# Designing a minibinder against a portal protein

Target, a portal protein or possibly one domain of it: MISSLYKFLNNNPLLVQLIGQNRVFPIFTTDTSKPSLVYNAKSLKAEVSTYEILFSINIIWTNFDTILQIEKILNQLLHFADSSIFCNLDNYIFNSLNAGGTSCIYNPQDKRYEYTINYKITYKEN

Starting design, a 93-residue minibinder: GEQLPIIYVYSSSKNAKELIKKALSIPLKEAFGGKEIKFKVKKIKPKIDDPLGDAKGKDLYKVTVKFPDEKEKLLFYSVIDGFAKELKKLENQ

A model of the two together, with the target as the first chain:
């Protein structure tokens, strides 16, 4: 599931138009010329046939208005306003919701904001 | 080809199939610049092992969307939030 989300976000036309292609990274990046989206995932539940993860995206950039534009796009892609709606992605069926707990810090050494958004993703392999 | 986008919707509404079609048509038209995107809505039975939803007292609908090319598949996921909001609005009428 995580690799499918990685590919999905890196190639999504709405994100690519704003920040370029391949700007989503699993841990960190050394390229600071454009906004970076760094993700991590934590397992919340693993039942017989269904899984629940916390998918956290850290947006790293100098311009806060651009960060808010990125957040708007991420919510359009990953906030399914209703838990009764599911989609396929590769061999998975999933729902994704903004779980709250959005945070922002400013890193004065790098002169960048770090803006974290949390998505609760529930999925099953089809 | 690649797998077509599929939406699964649980609903207890009497006219759920009609409401799903209406609710999806609006955000599809907006996202694709008025281009007609064809889709089918079919009522299906949940598998014995219901994968993801609160299925109690609800029917399951499968929505299959046909895209003319691969780039439009990734854009489709931006439609889901608007679809969910519009469907909720129509079901509350």
């Amino acid at each position: 599931m995580i690799s499918s989300l990685y590919k999905f976000l890196n190639n999504n036309p709405l994100l690519v138009q704003l920040i370029g292609q391949n700007r989503v990274f699993p841990i960190f990046t050394t390229d600071t010329s454009k906004p970076s989206l760094v993700y991590n995932a934590k397992s919340l539940k693993a039942e017989v046939s269904t899984y629940e993860i916390l998918f956290s995206i850290n947006i790293i950039w100098t311009n806060f208005d651009t960060i808010l534009q990125i957040e708007k796009i991420l919510n359009q892609l990953l906030h399914f306003a209703d838990s009764s709606i599911f989609c396929n992605l590769d061999n998975y069926i999933f729902n994704s919701l903004n779980a709250g707990g959005t945070s922002c810090i400013y890193n004065p050494q790098d002169k960048r904001y770090e803006y974290t958004i949390n998505y609760k993703i529930t999925y099953k392999e089809n | 080809g690649e797998q077509l986008p599929i939406i699964y919707v649980y609903s207890s509404s009497k006219n759920a199939k009609e409401l799903i079609k209406k609710a999806l048509s609006i955000p599809l038209k907006e996202a694709f610049g008025g281009k007609e995107i064809k889709f089918k809505v079919k009522k299906i039975k949940p598998k014995i092992d219901d994968p993801l939803g609160d299925a109690k007292g609800k029917d399951l609908y499968k929505v299959t969307v046909k895209f003319p090319d691969e780039k439009e598949k990734l854009l489709f996921y931006s439609v889901i939030d608007g679809f969910a909001k519009e469907l909720k609005k129509l079901e509350n009428q």

## The site

The target offers a strand running through I85, F86, C87 and N88, a loop from H79 to S84, and a patch around F8, N11, P13 and L14. The binder's first strand pairs with the target's, making backbone hydrogen bonds from binder I6, Y8 and Y10 to target N88, F86 and S84, respectively. The binder's second helix lays L74, L75 and Y77 on the patch, I80 on target F80 and C87, and F83 on target I85. A binder loop carrying P51 and L52 rests near target I93 and K124.

All structures and outcomes here are computed predictions, judged at the interface, and none is measured. Each round makes substitutions in the parent, the best design so far, and is compared with it.

## The second helix and the binder's N-terminus

Round 1 makes L74→I in the second helix, and predicted affinity decreases. Leucine packs against target F8, N11 and P13 and makes a backbone hydrogen bond to N12, whereas isoleucine keeps only P13. The two are equally large, but isoleucine branches next to the backbone, which probably suits this patch less well.

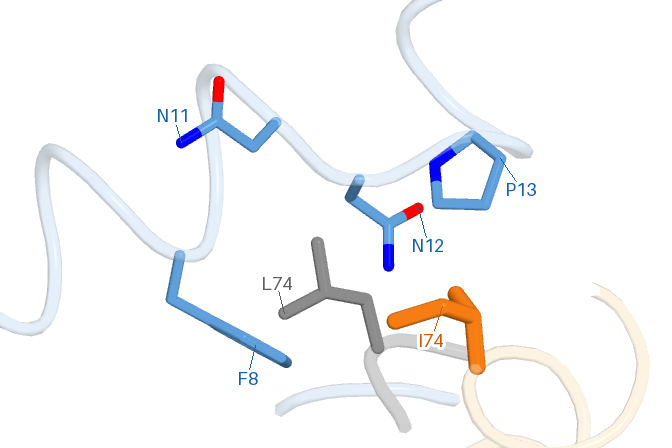
L74→I beside target F8, N11, N12 and P13, with the old side chain gray, the new one orange and target residues blue. In every panel, a dashed line is a polar contact in that particular model; the description keeps to bonds found in a majority of the models.

In round 2, A84→M, farther along the same helix, ranks worse. Alanine sits against target A81, while the methionine variant cannot be placed reliably. A long side chain may be hard to fit so close to the target's loop.

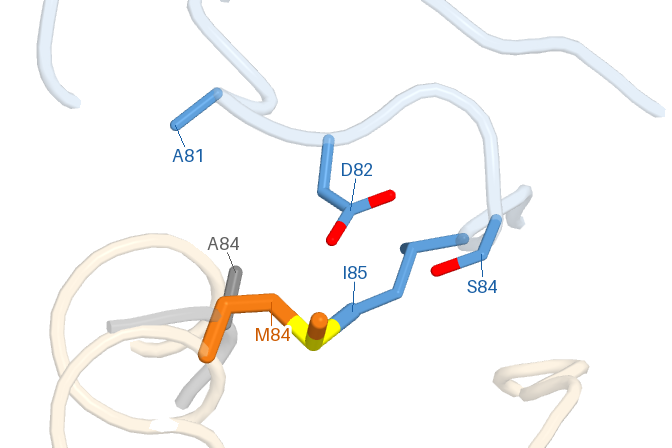
A84→M near target A81, D82, S84 and I85.

Round 3 tries Q3→L at the start of the first strand and comes out behind in the prediction. Glutamine only grazes target N88 and D90, and leucine finds hydrophobic partners in target F8 and L89. However, binder L4 and I6 each lose a backbone hydrogen bond to target N88, and binder P51 leaves target K124. The new packing seems to come at the expense of the strand's alignment.

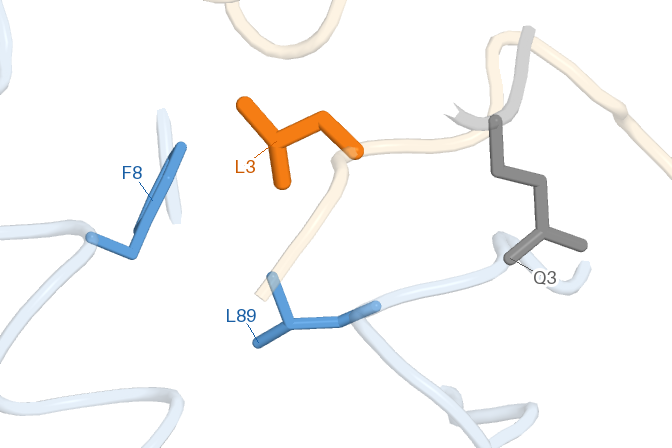
Q3→L with target F8 and L89, the old binder laid onto the new pose.

With P5→A/I7→F in the same strand, the design in round 4 is expected to be a weaker binder. Position 5 brushes target N88 both before and after. Phenylalanine settles on target C87, where isoleucine has only glancing contacts, but binder L4 loses its backbone hydrogen bond to N88. This round alone cannot separate the two substitutions.

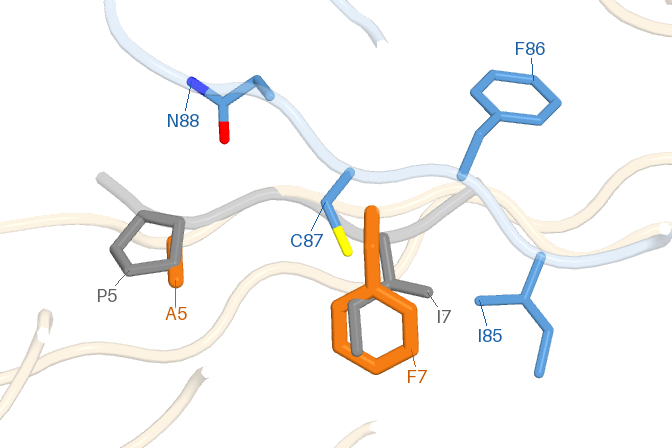
P5→A/I7→F along target I85, F86, C87 and N88.

## The paired strand and its surroundings

Round 5, Y8→S in the first strand, ranks about level with the parent, which stays. Serine gives up the ring's packing on target I93 but preserves the backbone pairing with F86. Nearby, binder P5 gains a backbone hydrogen bond to target N88, while binder L4 and I6 each lose one. The backbone at position 8 appears to matter more than its side chain.

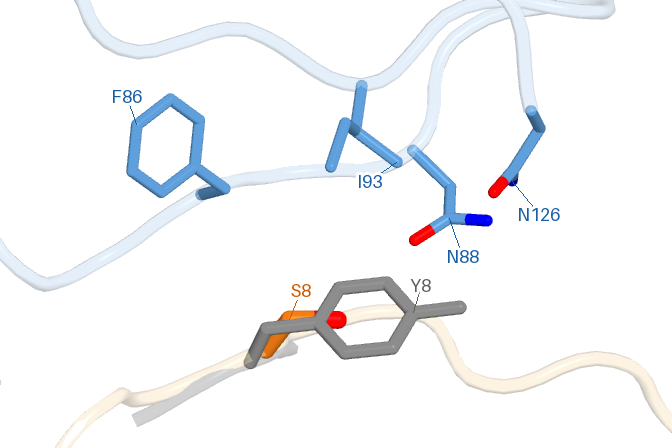
Y8→S with target F86, N88, I93 and N126.

Predicted affinity is essentially unchanged by P51→W in round 6, and the substitution is not kept. Proline in this loop touches target K124. Tryptophan adds packing on I93 and a backbone hydrogen bond to T50, although neighbouring binder L52 loses target Y123. Extra bulk fits here without a net benefit.

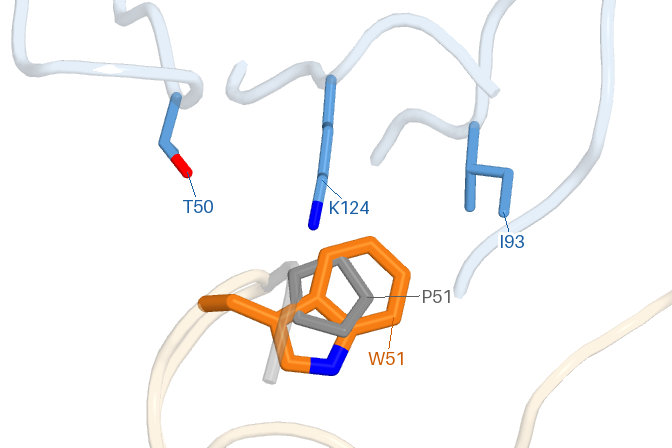
P51→W among target T50, I93 and K124.

Round 7 places A84→R in the helix, and the result is inferior by the score. Arginine retains alanine's contact with target A81, adds D82 and I85, and hydrogen-bonds to the backbone of target F80. These gains do not explain the decline. Since methionine also falls behind, accommodating a long side chain here probably has a cost.

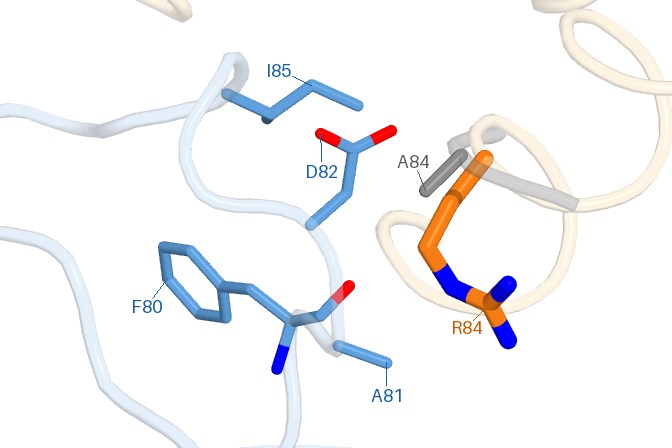
A84→R against target F80, A81, D82 and I85.

P5→R, in round 8, ranks far worse. Proline has only a light contact with target N88, yet the arginine variant yields no dependable pose. A long, charged side chain may disturb this end of the strand pairing, though there are no contacts to confirm that.

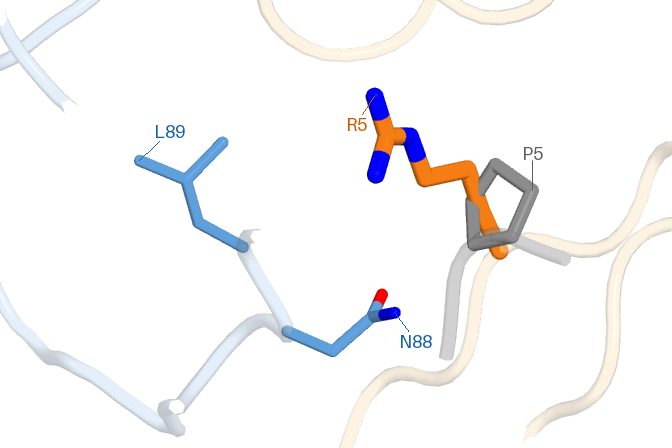
P5→R near target N88 and L89.

Round 9 makes P5→A alone, and predicted affinity increases, so this design becomes the parent. Alanine grazes target N88 just as proline does, leaving the gain unexplained by contacts. It may give the strand a more suitable backbone than proline's ring allows, without arginine's bulk. The result also points to I7→F as the liability in round 4.

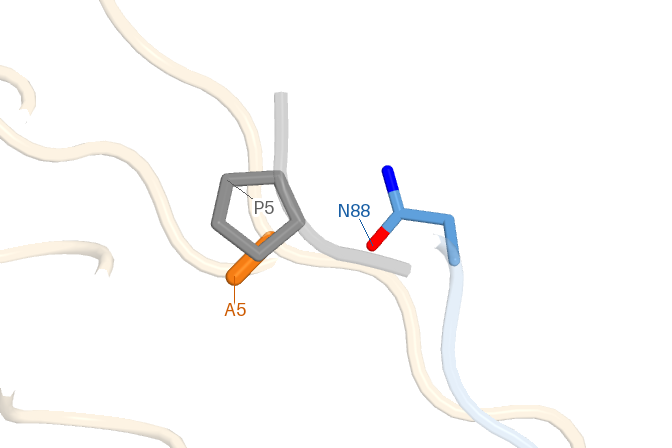
P5→A next to target N88.

Round 10 combines I6→V/P51→I and finishes even in the prediction, so neither is carried forward. In the strand, valine reproduces isoleucine's packing and backbone bonds with target N88. In the loop, a faint contact with target T50 gives way to a faint one with K124. Both positions seem tolerant of these substitutions.

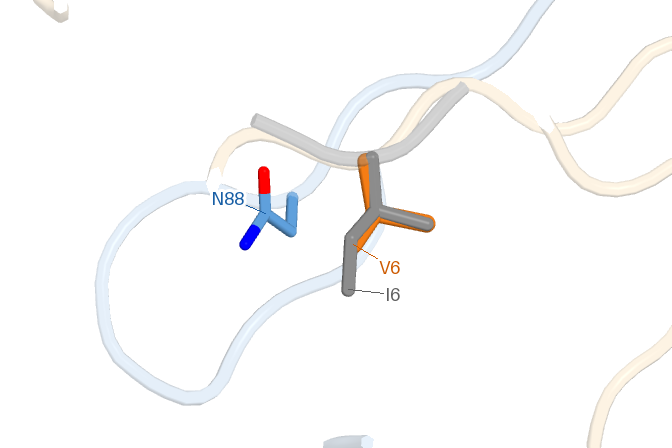
I6→V opposite target N88.

## The helix face, from the F8 patch to the D82 loop

In round 11, L74→V is expected to be a much weaker binder. The parent's leucine packs on target F8, N11 and N12 and has a backbone hydrogen bond to N12, while the valine variant has no reliable placement. Valine shares isoleucine's early branch and is smaller still, suggesting that the patch needs both leucine's shape and its reach.

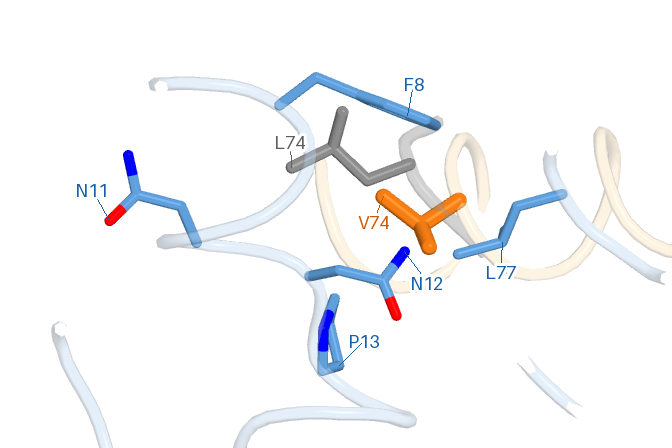
L74→V with target F8, N11, N12, P13 and L77.

Round 12, Y8→H/A84→G, scores about the same as the parent and is set aside. Histidine keeps the backbone pairing with target F86 and trades packing on I93 for a hydrogen bond to N88, while binder I6 and Y77 each lose a bond to N88. Glycine, like alanine in this parent, only skims the target's loop. The result is consistent with a flexible choice at position 8 and a small residue at 84.

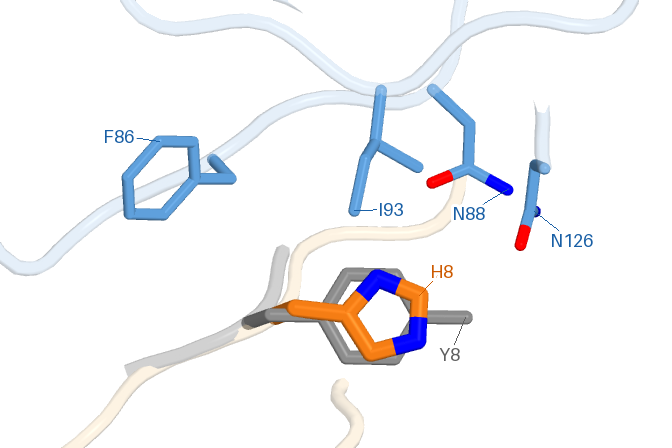
Y8→H with target F86, N88, I93 and N126.

With K88→R, late in the helix, round 13 comes out ahead in the prediction and supplies the new parent. Lysine has no lasting contact with the target, but arginine forms a salt bridge with target D82 and a hydrogen bond to S84. Binder Y77 also gains target F94, and binder D81 bonds to the backbone of target A81. Both side chains are positive, so the advantage probably lies in arginine's longer reach and its broad guanidinium group, which can serve two partners at once.

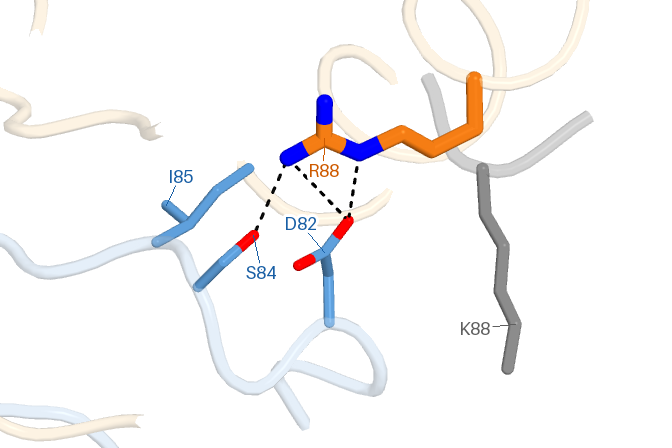
K88→R beside target D82, S84 and I85.

Predicted affinity decreases sharply in round 14 with F83→Y. Both rings pack from the helix onto target I85, so the contacts do not reveal the cause. One plausible reading is that tyrosine's hydroxyl enters a tight, nonpolar space with no hydrogen-bond partner.

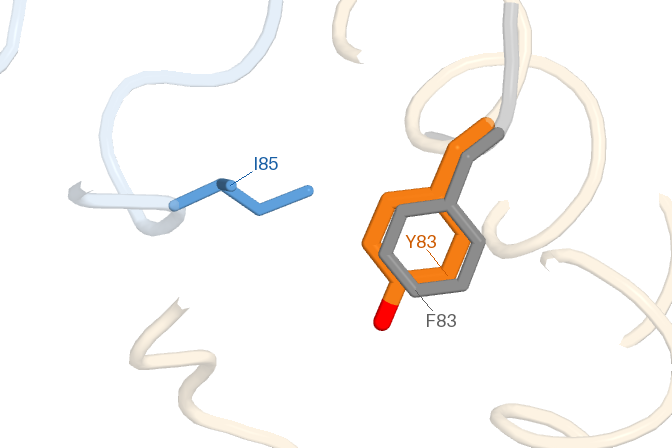
F83→Y against target I85.

Round 15 makes R88→H, which is inferior by the score. Histidine holds neither the salt bridge to target D82 nor the bond to S84, and the contacts that binder Y77 and D81 gained in round 13 disappear too. Shorter and mostly uncharged, it seems unable to stand in for arginine, which remains in the parent.

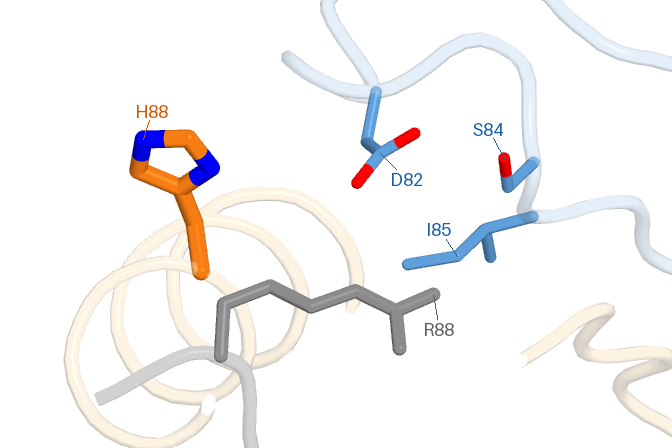
R88→H near target D82, S84 and I85.

Y8→V/I80→A ranks far worse in round 16. Valine maintains the strand pairing and packs on target F86 and I93. In the helix, alanine still touches target F80 but loses isoleucine's contact with C87, and binder Y77 loses both target F94 and its hydrogen bond to N88. Given the earlier tolerance at position 8, lost hydrophobic bulk at 80 is the likelier cause, although it is not tested alone.

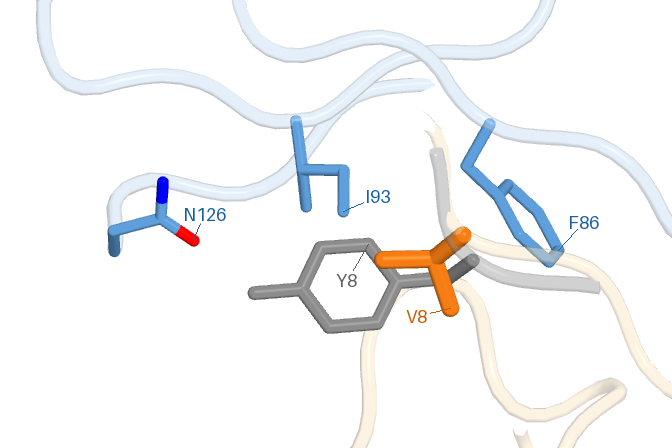
Y8→V with target F86, I93 and N126.

Round 17 pairs I7→L/D81→N, and the design is expected to be a stronger binder, making it the parent. In the strand, leucine packs on target C87, where isoleucine only skims I85 and F86. In the helix, asparagine bonds to the backbone of target H79, replacing aspartate's bond to A81. Binder L4 gains a backbone bond to target N88, while binder Y77 loses a bond to that residue.

Phenylalanine at position 7 also reaches C87 in round 4, so that contact is evidently not enough. Leucine may make it without straining the strand, and removing a negative charge near target D82 may help too. Neither substitution can take the credit alone.

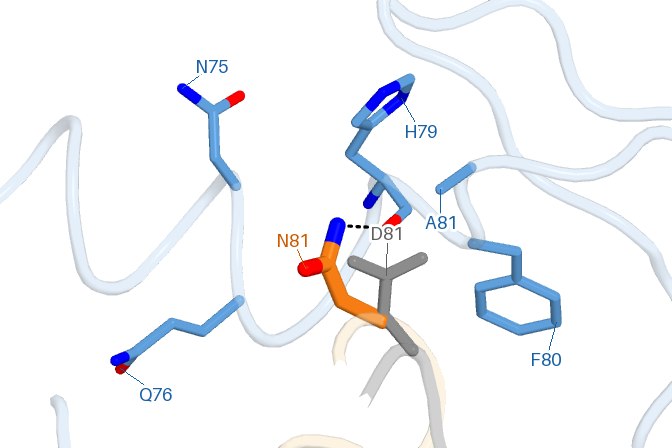
D81→N with target N75, Q76, H79, F80 and A81.

## The binder's sheet

In round 18, I6→E leaves predicted affinity about where it is, and the parent stands. Glutamate keeps isoleucine's backbone bonds and packing with target N88. That both valine and a charged residue are tolerated suggests that this position works mainly through its backbone.

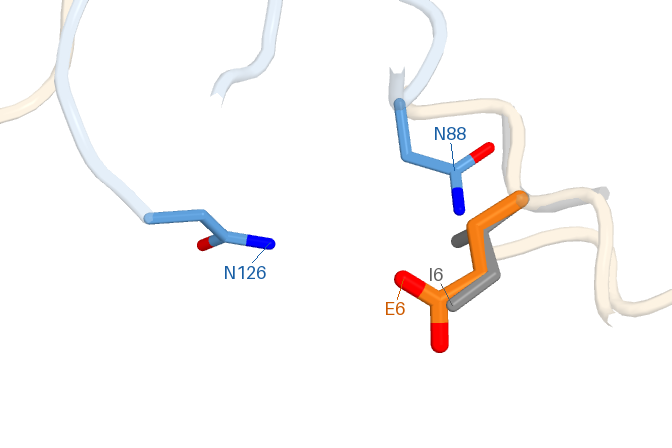
I6→E near target N88 and N126.

Round 19, F67→L in the third strand, ranks alongside the parent and is not adopted. Neither side chain makes a persistent contact with the target, and the only addition is binder L74 touching target P13. A substitution away from the interface seems to have little influence here.

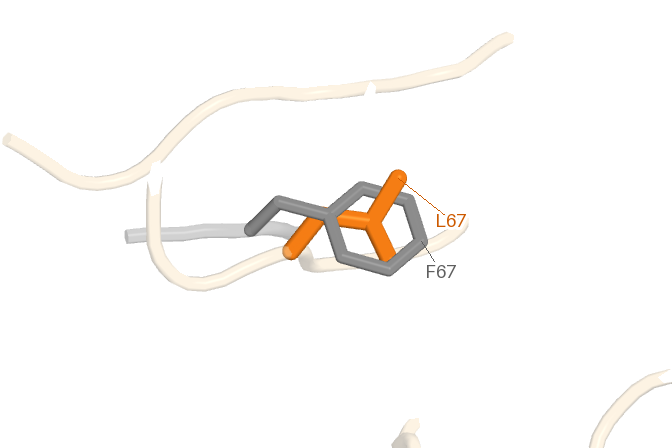
F67→L, with no target residue close enough to be drawn.

## The resulting complex

The best design comes from round 17 and carries P5→A/I7→L/D81→N/K88→R. It ranks far better than the starting design, and its interface is predicted with confidence.

Final sequence: GEQLAILYVYSSSKNAKELIKKALSIPLKEAFGGKEIKFKVKKIKPKIDDPLGDAKGKDLYKVTVKFPDEKEKLLFYSVINGFAKELRKLENQ

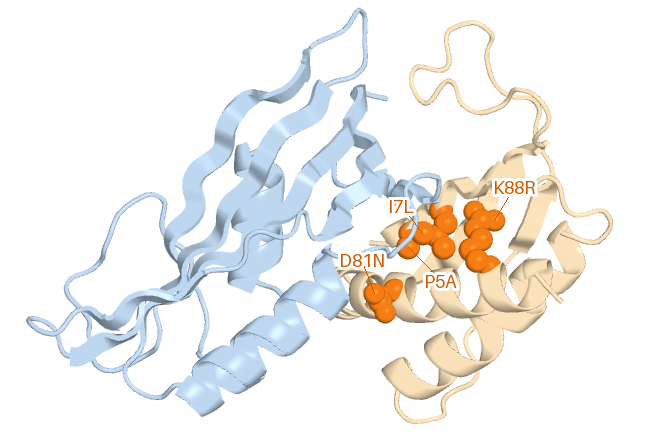
The whole final complex, with the target pale blue, the binder pale orange and side chains that differ from the start as orange spheres.

## What the target wants

The predictions favor a strand that pairs through binder positions 6, 8 and 10 with target N88, F86 and S84. The side chains at 6 and 8 can vary, as can loop position 51, though none of the alternatives brings a gain. Alanine is preferred to proline at position 5. Leucine at 7, against target C87, is favored in combination with asparagine at 81, which bonds to the target's loop.

On the helix, the predictions favor a closely fitted hydrophobic face: leucine at 74 on target F8 and N11, phenylalanine at 83 on target I85, and probably a residue as large as isoleucine at 80 on target F80 and C87. Binder L75 and Y77 complete this face but are never varied. Position 84 does best small, and position 88 does best with an arginine reaching target D82 and S84.

The substitutions to avoid, by these predictions, are isoleucine or valine at binder position 74, tyrosine at 83, long side chains at 84, histidine at 88, arginine at 5, leucine at 3 and probably phenylalanine at 7. Added contacts alone are a poor guide on this target, and the more promising designs preserve both the strand pairing and the fit of the helix.